# Designing a minibinder against a Bacteroidota DUF1987 protein

The target is a DUF1987 domain-containing protein from Bacteroidota.

Target sequence: MNALIIEPSDFSPKVVLDPTKNVFELSGESRPENTSKFYVPILQWLEQYQSVLYWEKDKFGQGAQRTFEFKFDYFNSTSAKFIMDVLMQLDKMAQEGYNINAKWHYDKRDEDMKESGEEFSKLLKKLPIEFVEI

Starting minibinder: SAIDRIRDRASEYGEVEDPNVYAFKDGESWVTADDDGPVDLDDDLDIDAVLSALEEKLDRGGTSFINFIPPSEDSDERYFIFVDIRRR

Modelled complex:
């Protein structure tokens, strides 16, 4: 499966979704002019990846652990909705038994970022989420 | 409307950009709670609880708002209110 790599801009985060390197990261600032145009491809990539994991589960069991790192400096309200969609897709994959977890990074001085991660976690059923203070 | 009340309360703290309200129902999908959306915020949302949570965050100096207000402990309904505000 091909990696999804998006370079950061002044308005949009860096995205690295690379199963071959076992690197999964969203980082930086998120306030894209067209938020759905930015995030829908990421959600579609994750849906495809879930299908790939189903095939691997048939051959190799649950597979190696995959850690998704969220390192946002800022995100606006529209991005927050799509970020929650990403987390819920990961949660759906975790509910299917795949070894997937998330790390939510926040600056010690950014209580809003920490609170956002905590509020998102209340909707997750299975996905382990670790809060990492920077 | 519920959106109007949210905007009015937040405007006491600064200039409010477009507030977005999303309802999480049925555990699997978001619905947009816009003026013409499938969720009637005035019927489905405990607006007094939302406004109290909004005030608590804004009193602490928050510049954007994410609110999680269940109708009750036994409800699967969740509501997230996202308000971008530029403070005075």
């Amino acid at each position: 499966m091909n990696a999804l790599i998006i370079e950061p801009s002044d308005f949009s985060p860096k995205v690295v979704l690379d199963p071959t390197k076992n690197v999964f990261e969203l980082s930086g600032e998120s306030r894209p002019e067209n938020t759905s145009k930015f995030y829908v491809p990421i959600l579609q990539w994750l849906e495809q990846y879930q299908s790939v994991l189903y095939w691997e589960k048939d051959k190799f069991g649950q597979g190696a652990q995959r850690t998704f790192e969220f390192k946002f400096d800022y995100f606006n309200s529209t991005s927050a909705k799509f970020i929650m969609d990403v987390l819920m897709q990961l949660d759906k994959m975790a509910q299917e038994g795949y070894n997937i977890n998330a790390k939510w990074h926040y600056d010690k001085r950014d209580e809003d970022m920490k609170e956002s991660g905590e509020e998102f976690s209340k909707l997750l059923k299975k996905l382990p989420i670790e809060f990492v203070e920077i | 409307s519920a959106i109007d009340r949210i905007r009015d309360r937040a405007s006491e703290y600064g200039e409010v950009e477009d507030p977005n309200v999303y309802a999480f129902k049925d555990g699997e999908s978001w619905v947009t709670a816009d003026d013409d959306g499938p969720v009637d915020l005035d019927d489905d949302l405990d607006i007094d609880a939302v406004l109290s949570a909004l005030e608590e965050k804004l009193d602490r100096g928050g510049t954007s708002f994410i609110n999680f207000i269940p109708p009750s402990e036994d409800s699967d309904e969740r509501y997230f209110i996202f308000v971008d505000i530029r403070r005075r």

All structures and binding effects described here come from computation, not measurement.

## Lys57Glu and Arg60Tyr

On the binder's second helix, Lys57 forms salt bridges with target Asp112 and Glu115, and Arg60 also pairs with Glu115. Predicted binding is reduced, and the mutant finds no reliable pose. Removing both positive charges and adding a carboxylate probably suits this acidic patch poorly.

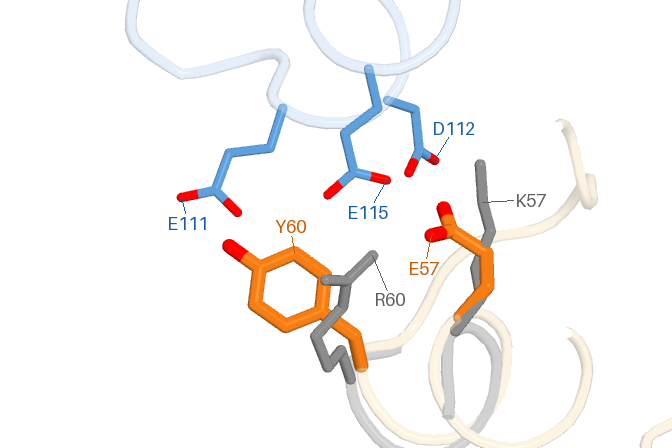
Lys57Glu and Arg60Tyr, laid onto the earlier pose near target Glu111, Asp112 and Glu115, with old side chains gray, new ones orange and target residues blue. Here and below, any dashes link polar atoms that lie close in one sampled model; the text counts only contacts that most of the models share.

## Lys57Met, Arg60Phe and Arg78Gln

The same basic pair becomes hydrophobic, and Arg78, which lies against target Leu123 from the binder's fourth strand, becomes glutamine. This mutant underperforms in silico. Its placement is again uncertain, but lost charge pairing could explain both results.

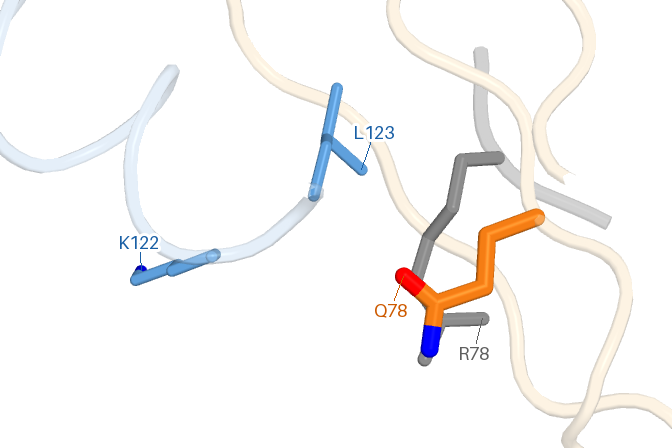
Arg78Gln near target Lys122 and Leu123.

## Thr63Ser and Asn67Ala

Binder loop residue Thr63 grazes target Asp112, while Asn67, on the third strand, has no lasting contact. Predicted binding is improved, making this the incumbent. Ser63 still grazes Asp112 and Ala67 brushes target Glu119, while binder Arg78 leaves Leu123 and binder Asp84 loses a hydrogen bond to target Ser77. These contacts do not explain the gain.

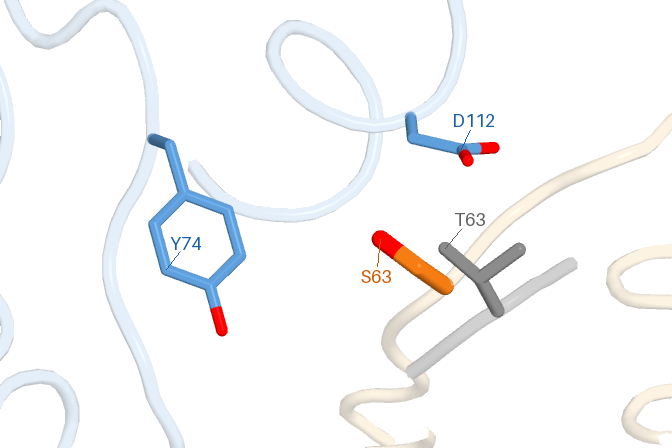
Thr63Ser near target Tyr74 and Asp112.

## Tyr22Phe, Phe24Tyr and Glu73Asp

On the binder's second strand, Tyr22 rests on target Lys81 and Phe24 on target Leu123; Glu73 sits in a loop off the interface. The mutant underperforms the incumbent in silico. Phe22 keeps Lys81, Tyr24 touches Leu123 and target Met88, and Asp73 stays clear. A hydroxyl among those greasy side chains may be costly to desolvate.

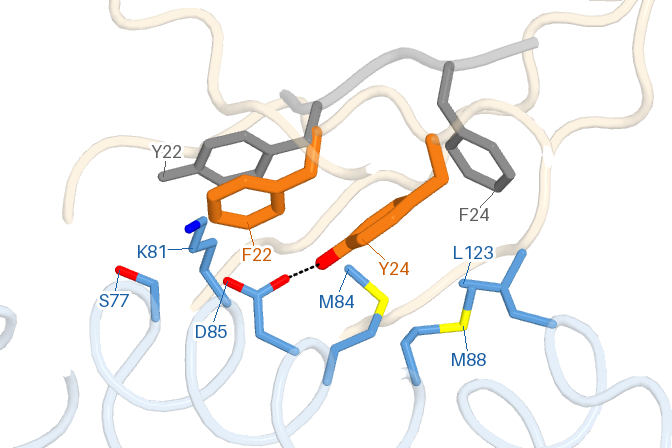
Phe24Tyr and Tyr22Phe near target Ser77, Lys81, Met84, Asp85, Met88 and Leu123.

## Tyr22Phe and Ser29Leu

The replacement of Tyr22, against target Lys81, now accompanies one at binder Ser29, a loop residue without a stable contact. Predicted binding is sharply reduced. No dependable pose emerges, leaving the cause open.

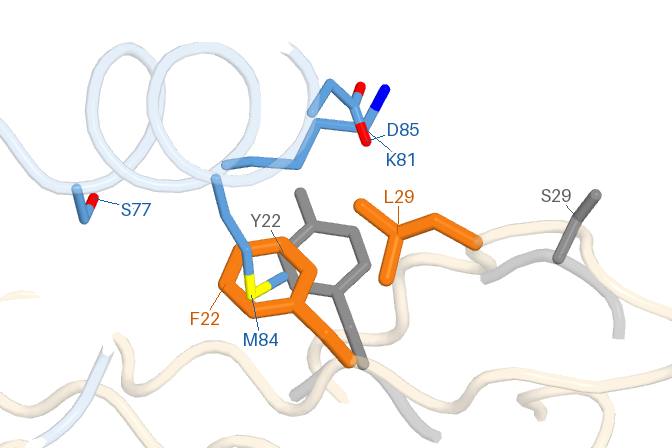
Tyr22Phe and Ser29Leu near target Ser77, Lys81, Met84 and Asp85.

## Lys57Arg, Phe80Met and Asp84Gln

Binder Lys57 pairs with target Asp112 and Glu115. On the fourth strand, Phe80 contacts target Met84, Phe120 and Leu123, and Asp84 hydrogen-bonds to target Tyr74. The mutant outperforms in silico and becomes the incumbent.

Arg57 extends the salt bridges to target Glu111, as its broad guanidinium group might allow. Met80 lies on target Ala80 and Lys81, while binder Phe68 picks up Met84. Gln84 keeps the hydrogen bond and also nestles against Tyr74. Any of these could contribute.

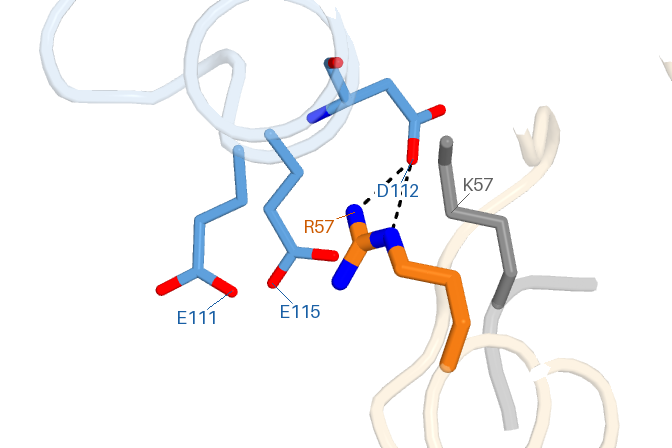
Lys57Arg near target Glu111, Asp112 and Glu115.

## Phe24Gln and Arg57Tyr

Binder Phe24 covers target Lys81, Met84 and Met88, and Arg57 engages the acidic patch. Predicted binding falls steeply. Gln24 only skims Met88, while Tyr57 hydrogen-bonds to target Asp112 and touches Glu115 without any salt bridge. Losing both hydrophobic burial and charge pairing is the likely cost.

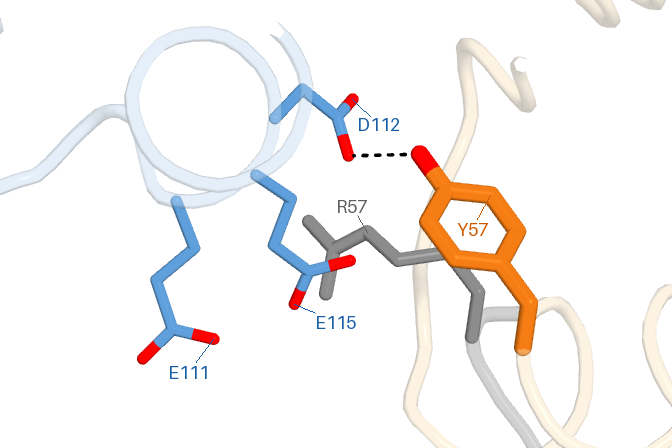
Arg57Tyr near target Glu111, Asp112 and Glu115.

## Glu12Arg and Tyr22Phe

Glu12, on the binder's first helix, makes no persistent contact; Tyr22 lies across target Ser77, Thr78 and Lys81. Predicted binding is improved, and both replacements carry forward. Phe22 keeps those neighbors, Arg12 stays off the interface, and binder Asp36 gains target Phe82. The hydroxyl seems dispensable, so the earlier losses with Tyr22Phe may reflect its partners, although the contacts leave this gain unexplained.

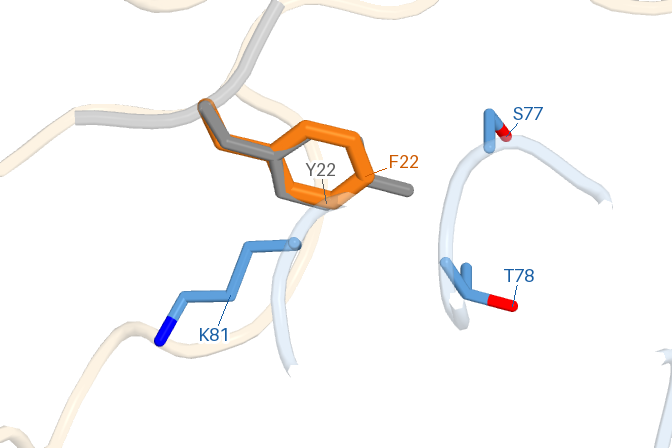
Tyr22Phe near target Ser77, Thr78 and Lys81.

## Asp18Asn and Arg60Phe

Binder loop residue Asp18 hydrogen-bonds to the backbone and side chain of target Ser77, and Arg60 pairs with target Glu115. In silico, the mutant underperforms badly. Asn18 barely reaches Ser77, and Phe60 finds no partner. Ser77 begins a helix, where a carboxylate is well suited to accept hydrogen bonds, but the lost salt bridge may matter too.

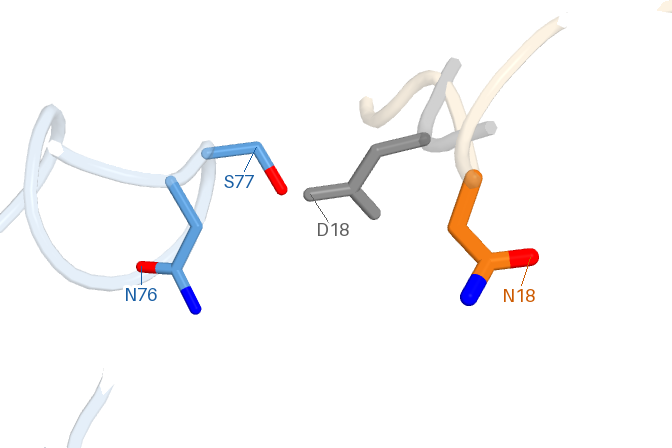
Asp18Asn near target Asn76 and Ser77.

## Asp18Arg and Ser29Asp

Binder Asp18 holds target Ser77, while Ser29 brushes target Glu47 and Lys92. Predicted binding is reduced. Arg18 manages only a backbone hydrogen bond to Ser77, and Asp29 skims Lys92. Binder Phe24 and Trp30 also shed hydrophobic contacts, so the loss may extend beyond the missing carboxylate.

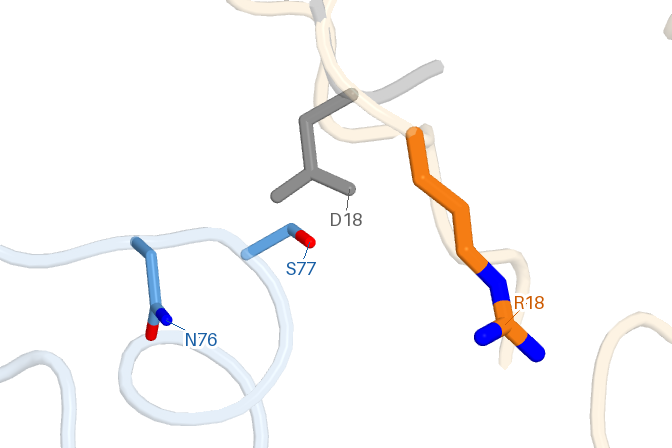
Asp18Arg near target Asn76 and Ser77.

## Ala67Gly and Gln84Lys

Binder Ala67 lightly touches target Glu119, and Gln84 rests on and hydrogen-bonds to target Tyr74. The mutant underperforms in silico. Lys84 keeps the packing without the hydrogen bond, and Gly67 loses contact. Either the missing bond or glycine's tendency to loosen a strand could be responsible.

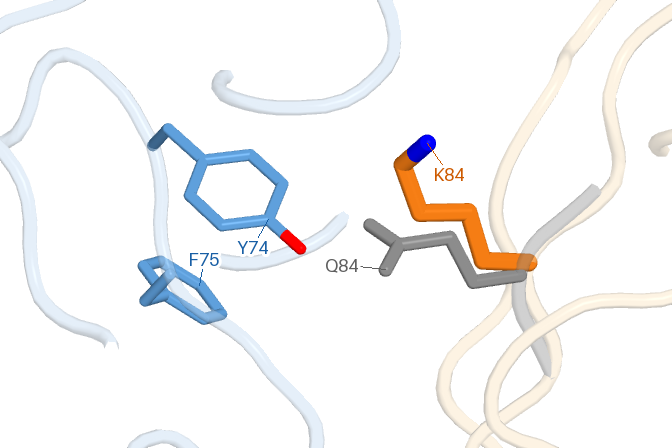
Gln84Lys near target Tyr74 and Phe75.

## Phe22Gln, Phe24Tyr and Arg57Glu

Binder Phe22 spans target Ser77, Thr78 and Lys81; Phe24 sits on target Met84, Met88 and Leu123; and Arg57 pairs with target Asp112 and Glu115. Predicted binding is greatly reduced. Gln22 retains only Lys81, Tyr24 shifts to Lys81 and Met88, and Glu57 faces its own charge. Repulsion probably compounds the poorer packing.

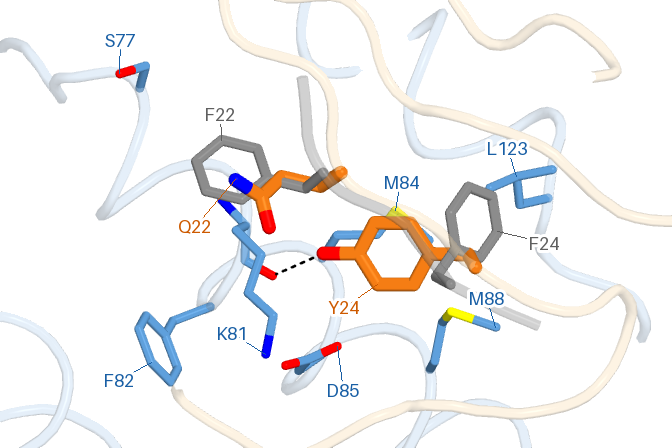
Phe24Tyr and Phe22Gln near target Ser77, Lys81, Met84, Met88 and Leu123.

## Gly62His and Gln84Val

Gly62, in a binder loop, grazes target Asp112, while Gln84 engages target Tyr74. This mutant underperforms by a wide margin in silico. His62 gains a hydrogen bond to Asp112, but the short, nonpolar Val84 loses Tyr74, and binder Phe24 leaves target Met88 and Leu123. The new bond apparently cannot compensate.

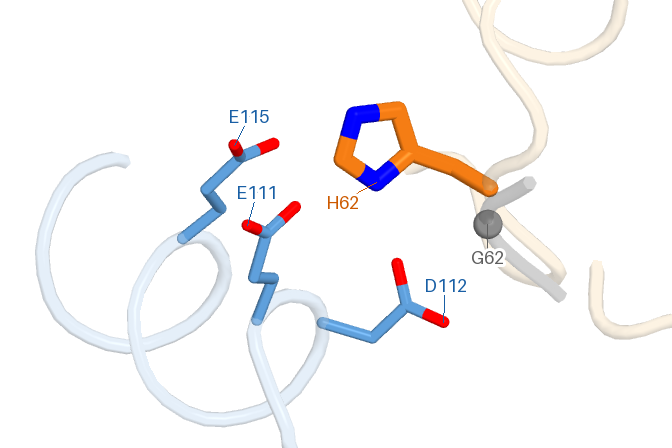
Gly62His near target Glu111, Asp112 and Glu115.

## Asn20Thr and Ser63Leu

Asn20, on the binder's second strand, hydrogen-bonds to target Ser77, and Ser63 makes a backbone hydrogen bond with target Asp112. Predicted binding drops substantially. Leu63 preserves its bond, but Thr20 merely rests against Ser77, the pose shifts, and binder Asp18 loses its hydrogen bonds there. Asn20 and Asp18 may work as a unit.

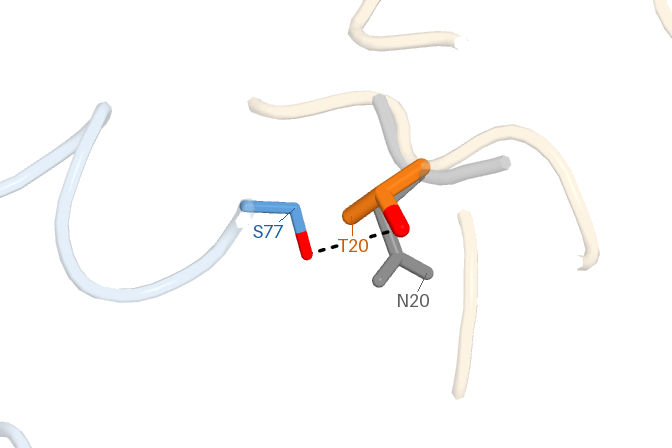
Asn20Thr near target Ser77.

## Lys25Arg and Glu55Asp

Binder loop residue Lys25 just reaches target Met88, and Glu55, on the second helix, has no steady partner. The mutant outperforms in silico and is the new incumbent. Arg25 and Asp55 make no new contacts, but binder Arg57 and Gln84 gain hydrogen bonds to the backbones of target Glu111 and Phe75, respectively. Any benefit is presumably indirect.

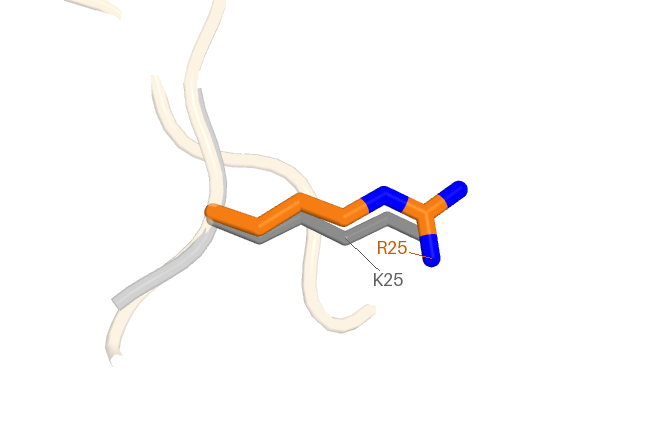
Lys25Arg, with no target residue close enough to draw.

## Asn20Leu, Glu28Tyr and Trp30His

Binder Asn20 bonds to target Ser77. In the loop after its strand, Glu28 is free, while Trp30 spreads over target Val40, Leu43, Gln44, Glu47 and Asp85. Predicted binding is strongly reduced.

Leu20 and binder Asp18 both lose Ser77, and Tyr28 only brushes the target. His30 hydrogen-bonds to Glu47 and touches Gln44 but gives up the rest, probably because its ring is too small and polar.

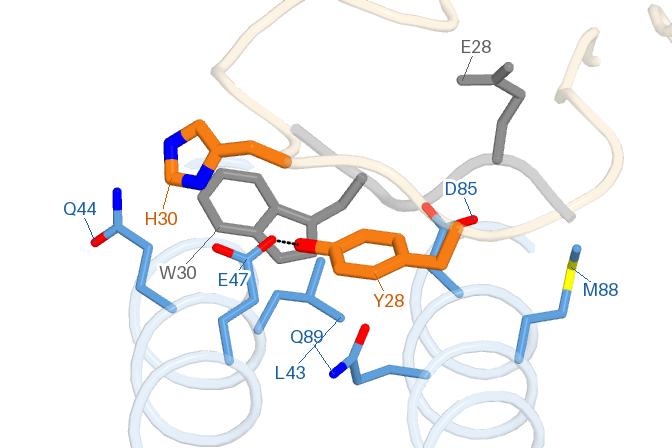
Trp30His and Glu28Tyr, with the old binder laid onto the new pose, near target Leu43, Gln44, Glu47, Asp85, Met88 and Gln89.

## Arg57Tyr and Ser64Asn

Binder Arg57 forms a salt bridge with target Asp112 and contacts Glu111 and Glu115; Ser64, on the third strand, makes a backbone hydrogen bond with Asp112. The mutant heavily underperforms in silico. Tyr57 and Asn64 both hydrogen-bond to Asp112, suggesting that neutral donors are poor substitutes for a positive charge here.

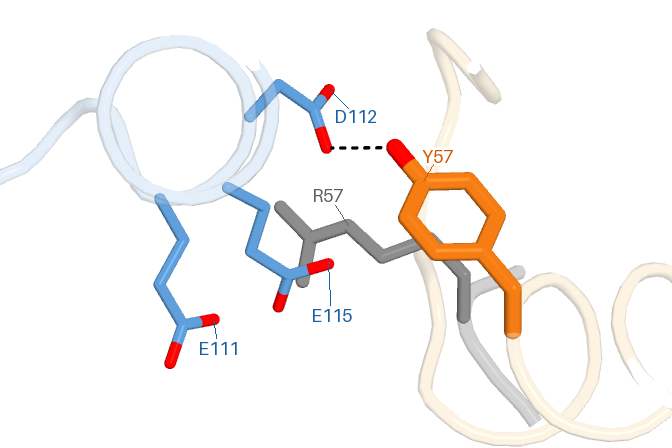
Arg57Tyr near target Glu111, Asp112 and Glu115.

## Phe24Tyr and Ile81Val

Binder Phe24 lies on target Met84, Met88 and Leu123, while Ile81, on the fourth strand, is outside the interface. Predicted binding is much reduced. Tyr24 keeps only Met88, and Val81 touches nothing on the target. The hydroxyl is again a suspect, though trimming Ile81 could disturb the binder's fold.

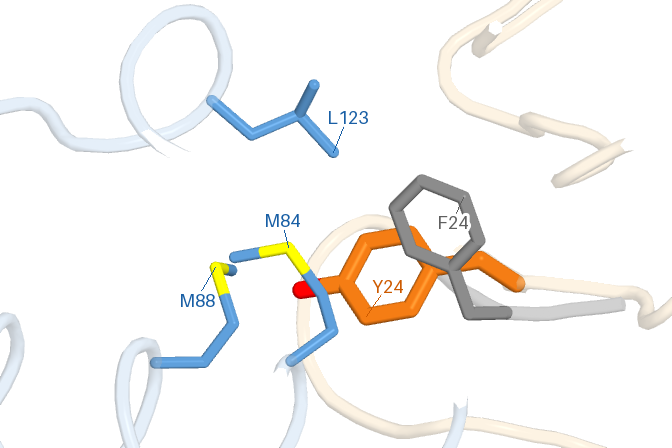
Phe24Tyr near target Met84, Met88 and Leu123.

## Ser29Leu and Glu73Asp

Binder Ser29 grazes target Gln89, and Glu73 makes no regular contact. In silico, this mutant underperforms severely. Asp73 stays clear, while Leu29 settles on target Lys81; binder Phe22 loses target Ser77 and Thr78, and Phe24 loses Met84. Both Ser29Leu mutants fare poorly, perhaps because leucine unseats the neighboring aromatics.

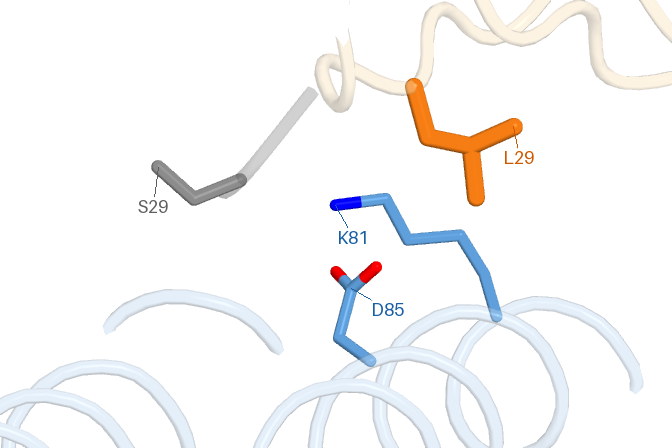
Ser29Leu, with the old binder laid onto the new pose, near target Lys81 and Asp85.

## The resulting design

The best design is the incumbent established by Lys25Arg and Glu55Asp, which also carries Glu12Arg, Tyr22Phe, Lys57Arg, Thr63Ser, Asn67Ala, Phe80Met and Asp84Gln. Its interface is confidently modelled, and predicted binding is greatly improved over the start.

Final sequence: SAIDRIRDRASRYGEVEDPNVFAFRDGESWVTADDDGPVDLDDDLDIDAVLSALDERLDRGGSSFIAFIPPSEDSDERYMIFVQIRRR

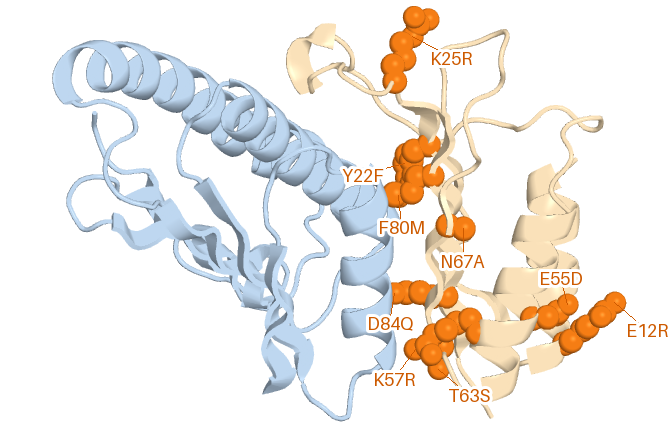
The whole final complex, with the target pale blue, the binder pale orange and side chains that differ from the start as orange spheres.

## What this target wants

Because replacements always came in groups, individual preferences remain inferences. The predictions favor hydrophobic cover across the target's helices: binder Phe24 on Met84, Met88 and Leu123, Trp30 on Val40 and Leu43, and Phe22 against Lys81. Binder Ile66, Phe68, Met80 and Phe82 complete that surface.

Around it, they favor matched polar anchors. The target's Glu111, Asp112 and Glu115 suit positive charge, with arginine at binder position 57 and Arg60 retained. Target Ser77 suits the hydrogen bonds of binder Asp18 and Asn20, and target Tyr74 suits binder Gln84, which both packs and bonds.

The models argue against neutral or acidic residues at binder positions 57 and 60, tyrosine or glutamine at 24, leucine at 29, a small polar ring at 30, and side chains that surrender the hydrogen bonds at 18, 20 or 84.